Client: What chemical problem does this site on the nucleoside deaminase, an enzyme from Actinomycetes, pose?

Consultant: Its helical face mixes acidic and basic side chains with nonpolar ones, beside a short stretch of strand. A binder has to cover the greasy parts while finding partners for charges of both signs. All structures and outcomes here are model predictions, with no assay behind them.

Client: The target reads: MSGKLDEDDRGYLRMAVELSRSYRDDPRRWPFGAIVVGQGKVLGRGFNQVVELRDPSAHAEIMALRAAGDALGRHGLDDCVLYSSSEPCPMCLAACYWAAVPRVVFAATSRDLADYDFQDLAFYTELGLPAERRSMRENADREELRQDALLAVEDWARRH

The starting minibinder, 92 residues long, reads: GDETAEKVKEISIKKLKELMGEDVTDSDKNLLIQVKEEFDGKDKTFESENVKVHVPHDEEYDEYNVFLYKKGELKKLLVFDEKGNLKKEFKM

Modelled complex:
């Protein structure tokens, strides 16, 4: 029964949607905006800067999460909410998990975005497949490099 | 109606002046004149050298949302009820 937005949620979501209009200032920007809210205020904001920064990870959500982490001086955001103009793609949703963000609120869905040739929905489908069925080829070393990498992890663990 | 739009305009101008502060250019002053003359609380953008007022299109509800920018950055959202009273102010 949950999922209904209160007035504060609606206001913050409207601000994220307004940020998604940043393509009006710079046509290189794709139409996505996000903010991170915590402690009763906006702690981070972002819009798409993938082309501008030549960085495929520079999605609105990623930029907002980074800004909030910087403002708080920590990577954990377990007391924050992310508001995004659209449903986060798999990368951005995973970033929210790594930040321990407990709640994400969005307007447009991945299904809506697919109608405009955005790949969010397609990437969700790909990640739901077993690795051997994905279109990306994934190869791993099964010999000494695997063990060498594991020794580094083990050494790190002993030190902590 | 016209009465509601006038209330939204008056409050929006007040908030815009607060945002402008003391460093007001001639372009900013001209924007205030344009807002006083043309602002009806609906689907318009007014932009000066340092500030912008953006009202997105909203055909579904009889409420008003006004976004205020300073130096290219979104700073505030003003949400008004259907009678033109300020319901809530959100700060970036």
């Amino acid at each position: 029964m949950s999922g209904k937005l209160d007035e504060d949620d609606r206001g913050y979501l409207r601000m994220a949607v307004e940020l998604s209009r940043s393509y009006r200032d710079d046509p290189r920007r794709w139409p996505f905006g996000a903010i991170v809210v915590g402690q009763g205020k906006v702690l981070g904001r972002g819009f798409n800067q993938v082309v501008e920064l030549r960085d495929p990870s520079a999605h609105a959500e990623i930029m907002a999460l980074r800004a909030a982490g910087d403002a708080l001086g920590r990577h954990g955001l377990d007391d924050c909410v992310l508001y995004s103009s659209s449903e986060p793609c798999p990368m951005c949703l995973a970033a929210c998990y790594w930040a321990a963000v407990p709640r994400v609120v969005f307007a447009a869905t991945s299904r809506d975005l697919a109608d405009y040739d955005f790949q969010d929905l397609a990437f969700y489908t790909e990640l739901g497949l077993p690795a051997e069925r994905r279109s990306m080829r994934e190869n791993a070393d099964r010999e000494e490099l695997r063990q060498d990498a594991l020794l580094a992890v083990e050494d790190w663990a002993r030190r902590h | 109606g016209d009465e509601t739009a006038e209330k939204v305009k008056e409050i929006s101008i007040k908030k815009l002046k607060e945002l402008m502060g003391e460093d007001v250019t001639d372009s900013d002053k001209n924007l205030l004149i344009q807002v006083k003359e043309e602002f009806d609380g609906k689907d318009k953008t007014f932009e000066s050298e340092n500030v912008k007022v953006h009202v997105p299109h909203d055909e579904e509800y009889d409420e008003y949302n006004v976004f205020l920018y300073k130096k290219g950055e979104l700073k505030k959202l003003l949400v008004f009820d259907e009678k033109g009273n300020l319901k809530k102010e959100f700060k970036m």

The first step changes the binder by N65H, F90W and K91M. What happens?

Consultant: Computed binding goes down sharply. On the binder's third strand, H65 adds a hydrogen bond to target R14. On the fifth, W90 extends the old contact with target D8, G11 and Y12 to E7 and M15, while position 91 still only grazes the target. However, binder E73 and K87 lose their salt bridges to target R45 and E7. Those losses may outweigh the gains, though no single change can be blamed.

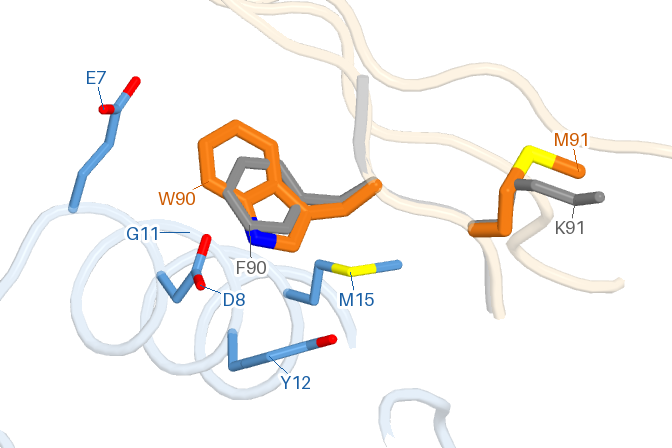
F90W and K91M with target E7, D8, G11, Y12 and M15, showing old side chains in gray, new ones in orange and target residues in blue. Throughout, dashed lines are the polar contacts of just the one model drawn; the discussion ignores those that don't recur across predictions.

Client: And N65L, K75E and F90Y, again from the start?

Consultant: The modelled interface improves, making this the best design so far. Binder Y90 keeps the ring's packing, reaches target M15, and hydrogen-bonds to target D8 and the backbone of E7. Binder L65 rests against target R14 as the asparagine did, and position 75 has no lasting contact either way. The added hydroxyl is a plausible cause, but all three changes arrive, and carry forward, together.

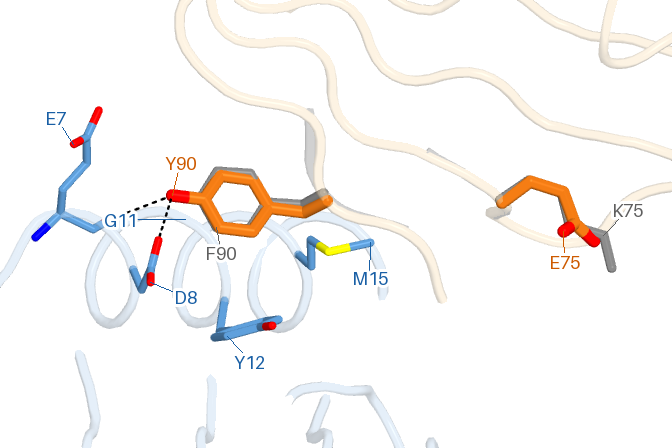
F90Y and K75E, with target E7, D8, G11, Y12 and M15.

Client: What does K88W do to that design?

Consultant: It becomes much less likely to bind, by the model. The binder's fifth-strand lysine lay against target E7 and formed a salt bridge with D8. Tryptophan keeps only the packing, and binder Y90 also loses its hydrogen bond to target D8. This acidic spot seems to favor a positive charge over a large ring.

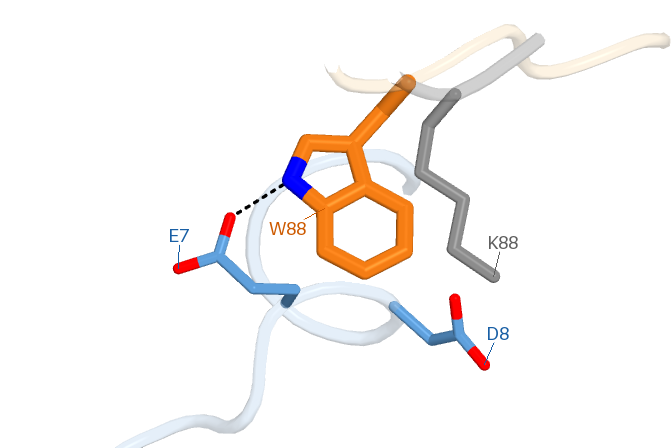
K88W, with target E7 and D8.

Client: How about E63R, L65Y and Y90F?

Consultant: The modelled interface deteriorates. Reversing the charge at binder position 63, on the third strand, trades a salt bridge to target R14 for one to E7. Binder Y65 gains a hydrogen bond to target R14, while F90 loses both of the tyrosine's. The new polar contacts apparently fail to repay the old ones.

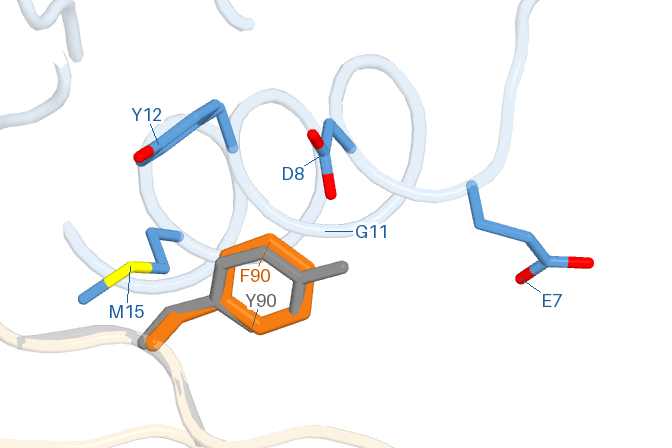
Y90F, with target E7, D8, G11, Y12 and M15.

Client: Suppose the step is L65A, L77A and K88M.

Consultant: Computed binding falls steeply, and the model cannot place the binder reliably. Binder L65 covered target R14, and L77, on the fourth strand, covered G11, R14 and M15. Alanines are probably too short to fill that space, and methionine cannot form a salt bridge with target D8. Their separate costs are unknown.

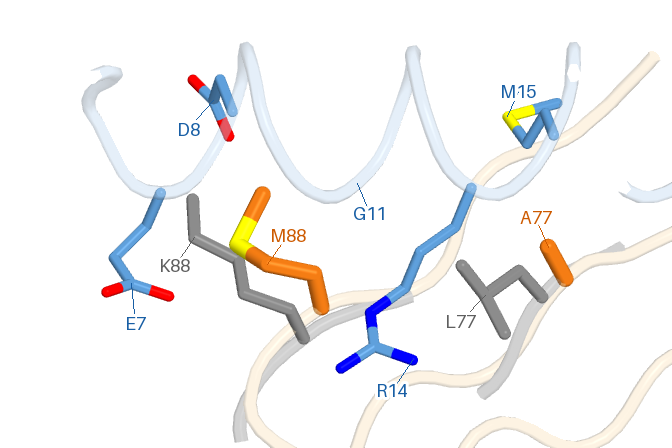
L77A and K88M, with target E7, D8, G11, R14 and M15.

Client: What about L74K alone?

Consultant: By the model, binding is far less likely, and no dependable arrangement emerges. This fourth-strand binder leucine nestled against target M15, E18 and L19, with its backbone hydrogen-bonded to R45. Lysine would bring a charge into a largely nonpolar patch, and the cost of stripping away its water probably explains the loss.

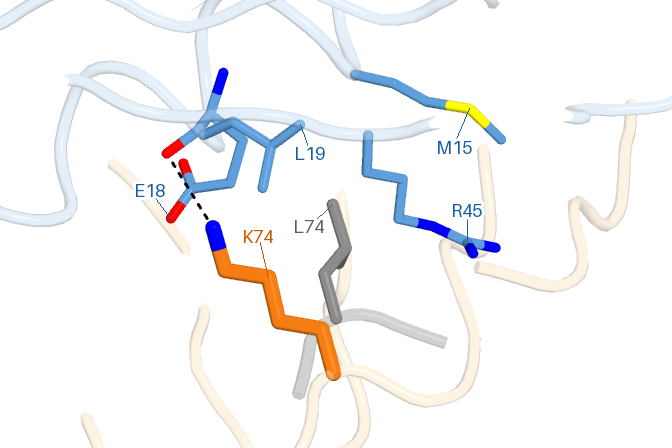
L74K, with target M15, E18, L19 and R45.

Client: And L65V, Y69M and M92D?

Consultant: The modelled interface deteriorates badly, leaving the binder's position uncertain. Binder Y69, on the third strand, hydrogen-bonded to target E18, which methionine cannot reproduce. The binder's terminal M92 touched target M15, L19, I35, V42 and R45, mostly greasy company for an aspartate. Valine also offers target R14 less reach than leucine. Any of these could contribute.

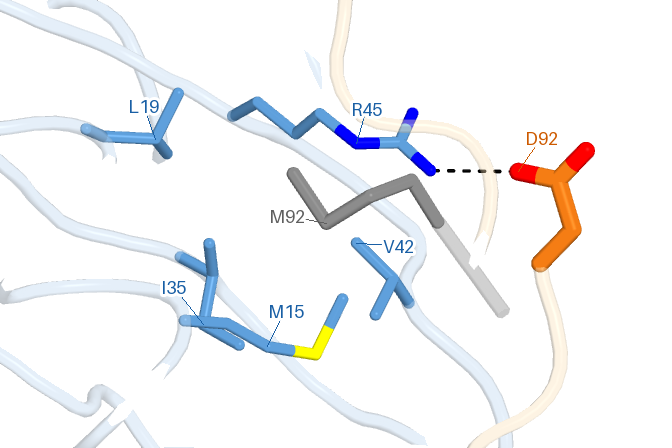
M92D, with target M15, L19, I35, V42 and R45.

Client: Where does K88P lead?

Consultant: Computed binding goes down. Proline loses the lysine's contacts with target E7 and D8, and a new salt bridge from binder E63 to target R10 does not make up for them. Proline also suits strands poorly, but the missing charge is what it shares with the tryptophan variant.

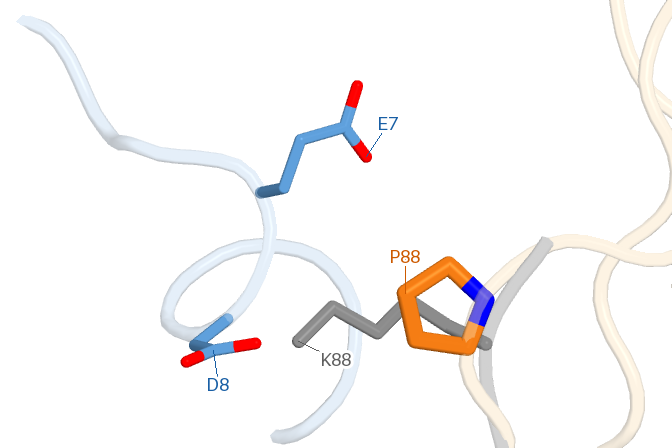
K88P, with target E7 and D8.

Client: What is the effect of E63D?

Consultant: The design is much less likely to bind, by the model. The binder's glutamate formed a salt bridge with target R14, whereas aspartate, one methylene shorter, hardly reaches it. The charge is the same, so length appears to matter.

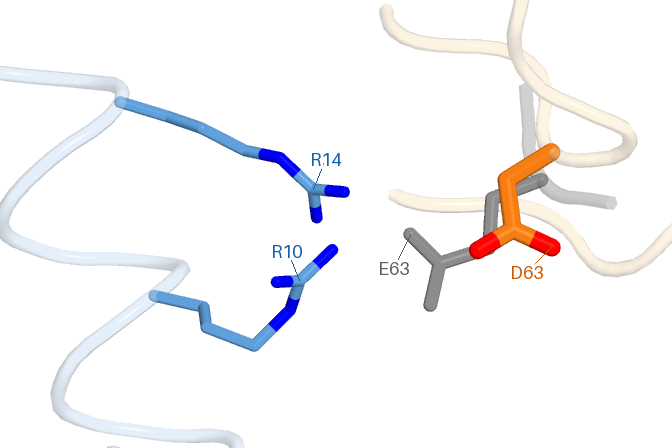
E63D, with target R10 and R14.

Client: And K87Y?

Consultant: The modelled interface deteriorates. On the binder's fifth strand, lysine formed a salt bridge with target E7, and tyrosine merely leans against it. As at neighboring position 88, touching an acid seems to be worth less than pairing with its charge.

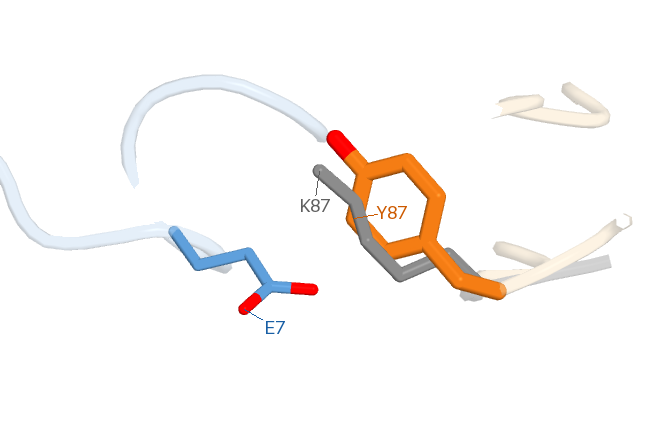
K87Y, with target E7.

Client: What comes of E63Q, F67H and Y90N?

Consultant: Computed binding drops heavily, with no trustworthy placement of the binder. Glutamine removes the charge that paired with target R14. Histidine puts a smaller, polar ring where binder F67, on the third strand, lay across target R14 and E18. Asparagine gives up the ring that covered target G11 and Y12. The damage cannot be divided among them.

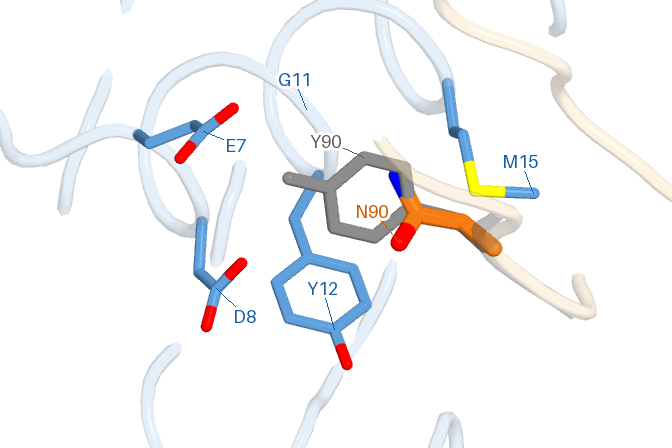
Y90N, laid onto the earlier design's pose, with target E7, D8, G11, Y12 and M15.

Client: What about F67K by itself?

Consultant: The model makes binding far less likely and finds no settled complex. Lysine might in principle pair with target E18, but it would also sit near the positive R14. The binder's phenylalanine packed against both, so a flat, uncharged surface seems the better fit between these opposite charges.

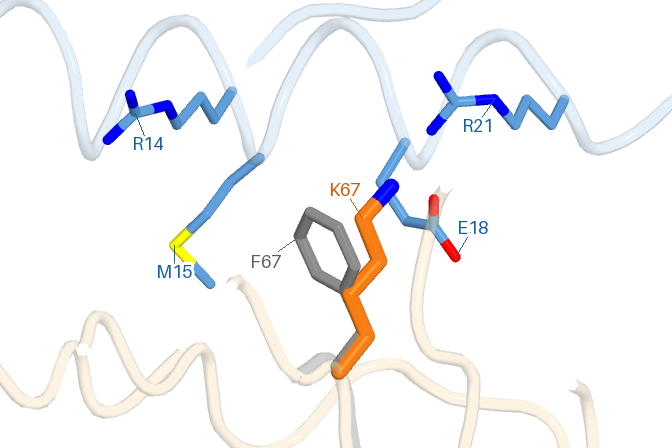
F67K, laid onto the earlier design's pose, with target R14, M15, E18 and R21.

Client: How does K91G fare?

Consultant: Computed binding goes up, and this becomes the best design so far. The binder's lysine only brushed target M15 and V42, whereas glycine forms a backbone-to-backbone hydrogen bond with V42. Binder E75 gains a salt bridge to target R45 and E73 now packs against that arginine, although M92 leaves target M15, L19 and I35. Glycine's flexibility probably lets the end of the chain settle against the target's strand.

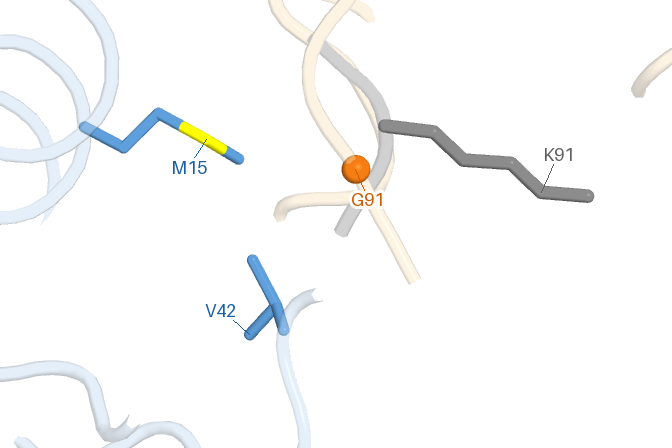
K91G, with target M15 and V42.

Client: On top of that, what do D2E, T45I and P56A do?

Consultant: The modelled interface improves, so all three join the best design so far. They lie in the binder's first helix, first strand and second strand, respectively, and none has a persistent target contact before or after. Elsewhere, binder Y61 comes to rest on target R10, while K87 moves near that same positive charge. The contacts do not clearly explain the gain.

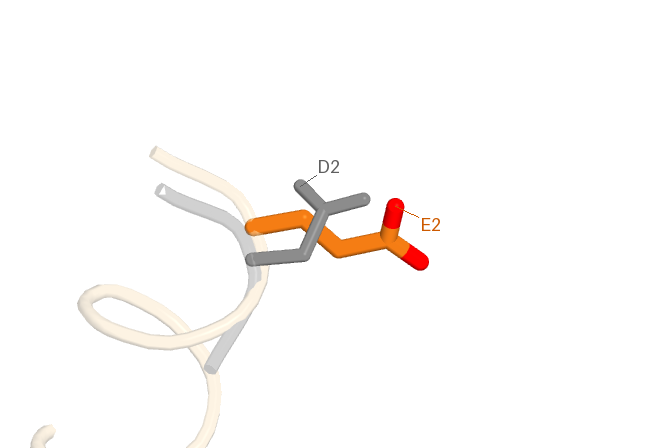
D2E, with no target residue near enough to be drawn.

Client: And Y61I, L65F and Y90F?

Consultant: That design is less likely to bind, by the model. Binder loop position 61 leaves target R10 and only skims R14. Binder F65 still touches target R14, but E63 and F67 lose their hold on it, perhaps crowded by the new ring. Binder F90 again lacks the hydrogen bonds to target E7 and D8. The loss could come from either region.

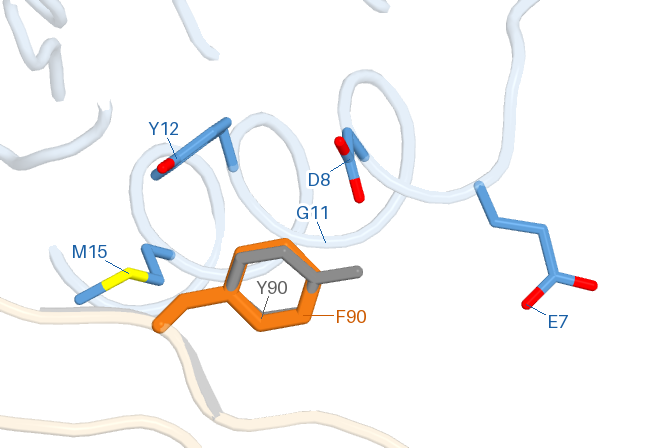
Y90F, with target E7, D8, G11, Y12 and M15.

Client: Which design comes out best overall?

Consultant: The one carrying D2E, T45I, P56A, N65L, K75E, F90Y and K91G. Its predicted binding is far better than the start's, and the model is confident of its interface. It reads: GEETAEKVKEISIKKLKELMGEDVTDSDKNLLIQVKEEFDGKDKIFESENVKVHVAHDEEYDEYLVFLYKKGELEKLLVFDEKGNLKKEYGM

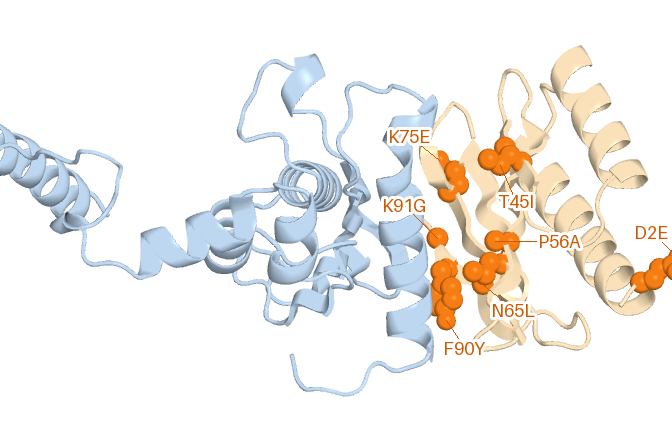
The whole final complex, with the target pale blue, the binder pale orange and side chains that differ from the start as orange spheres.

Client: So what does this target want from a binder?

Consultant: The predictions favor an uncharged center ringed by matched charges. In the center, binder L74 covers target M15 and L19, and F67 spans target R14 and E18. Binder L65 and L77 add packing, and tyrosines at 69 and 90 combine packing with hydrogen bonds, though these four were only changed alongside others.

Around the edge, the model prefers lysines at binder 87 and 88 for target E7 and D8, and glutamate at binder 63, long enough to reach target R14. Binder E73 and E75 pair with target R45, and glycine at binder 91 allows a backbone bond to target V42. The unchanged binder K52 and H54 meet target D25 and E18.

The predictions argue against lysine at binder 67 or 74, shortening the acid at 63, and giving up the edge's salt bridges for larger rings.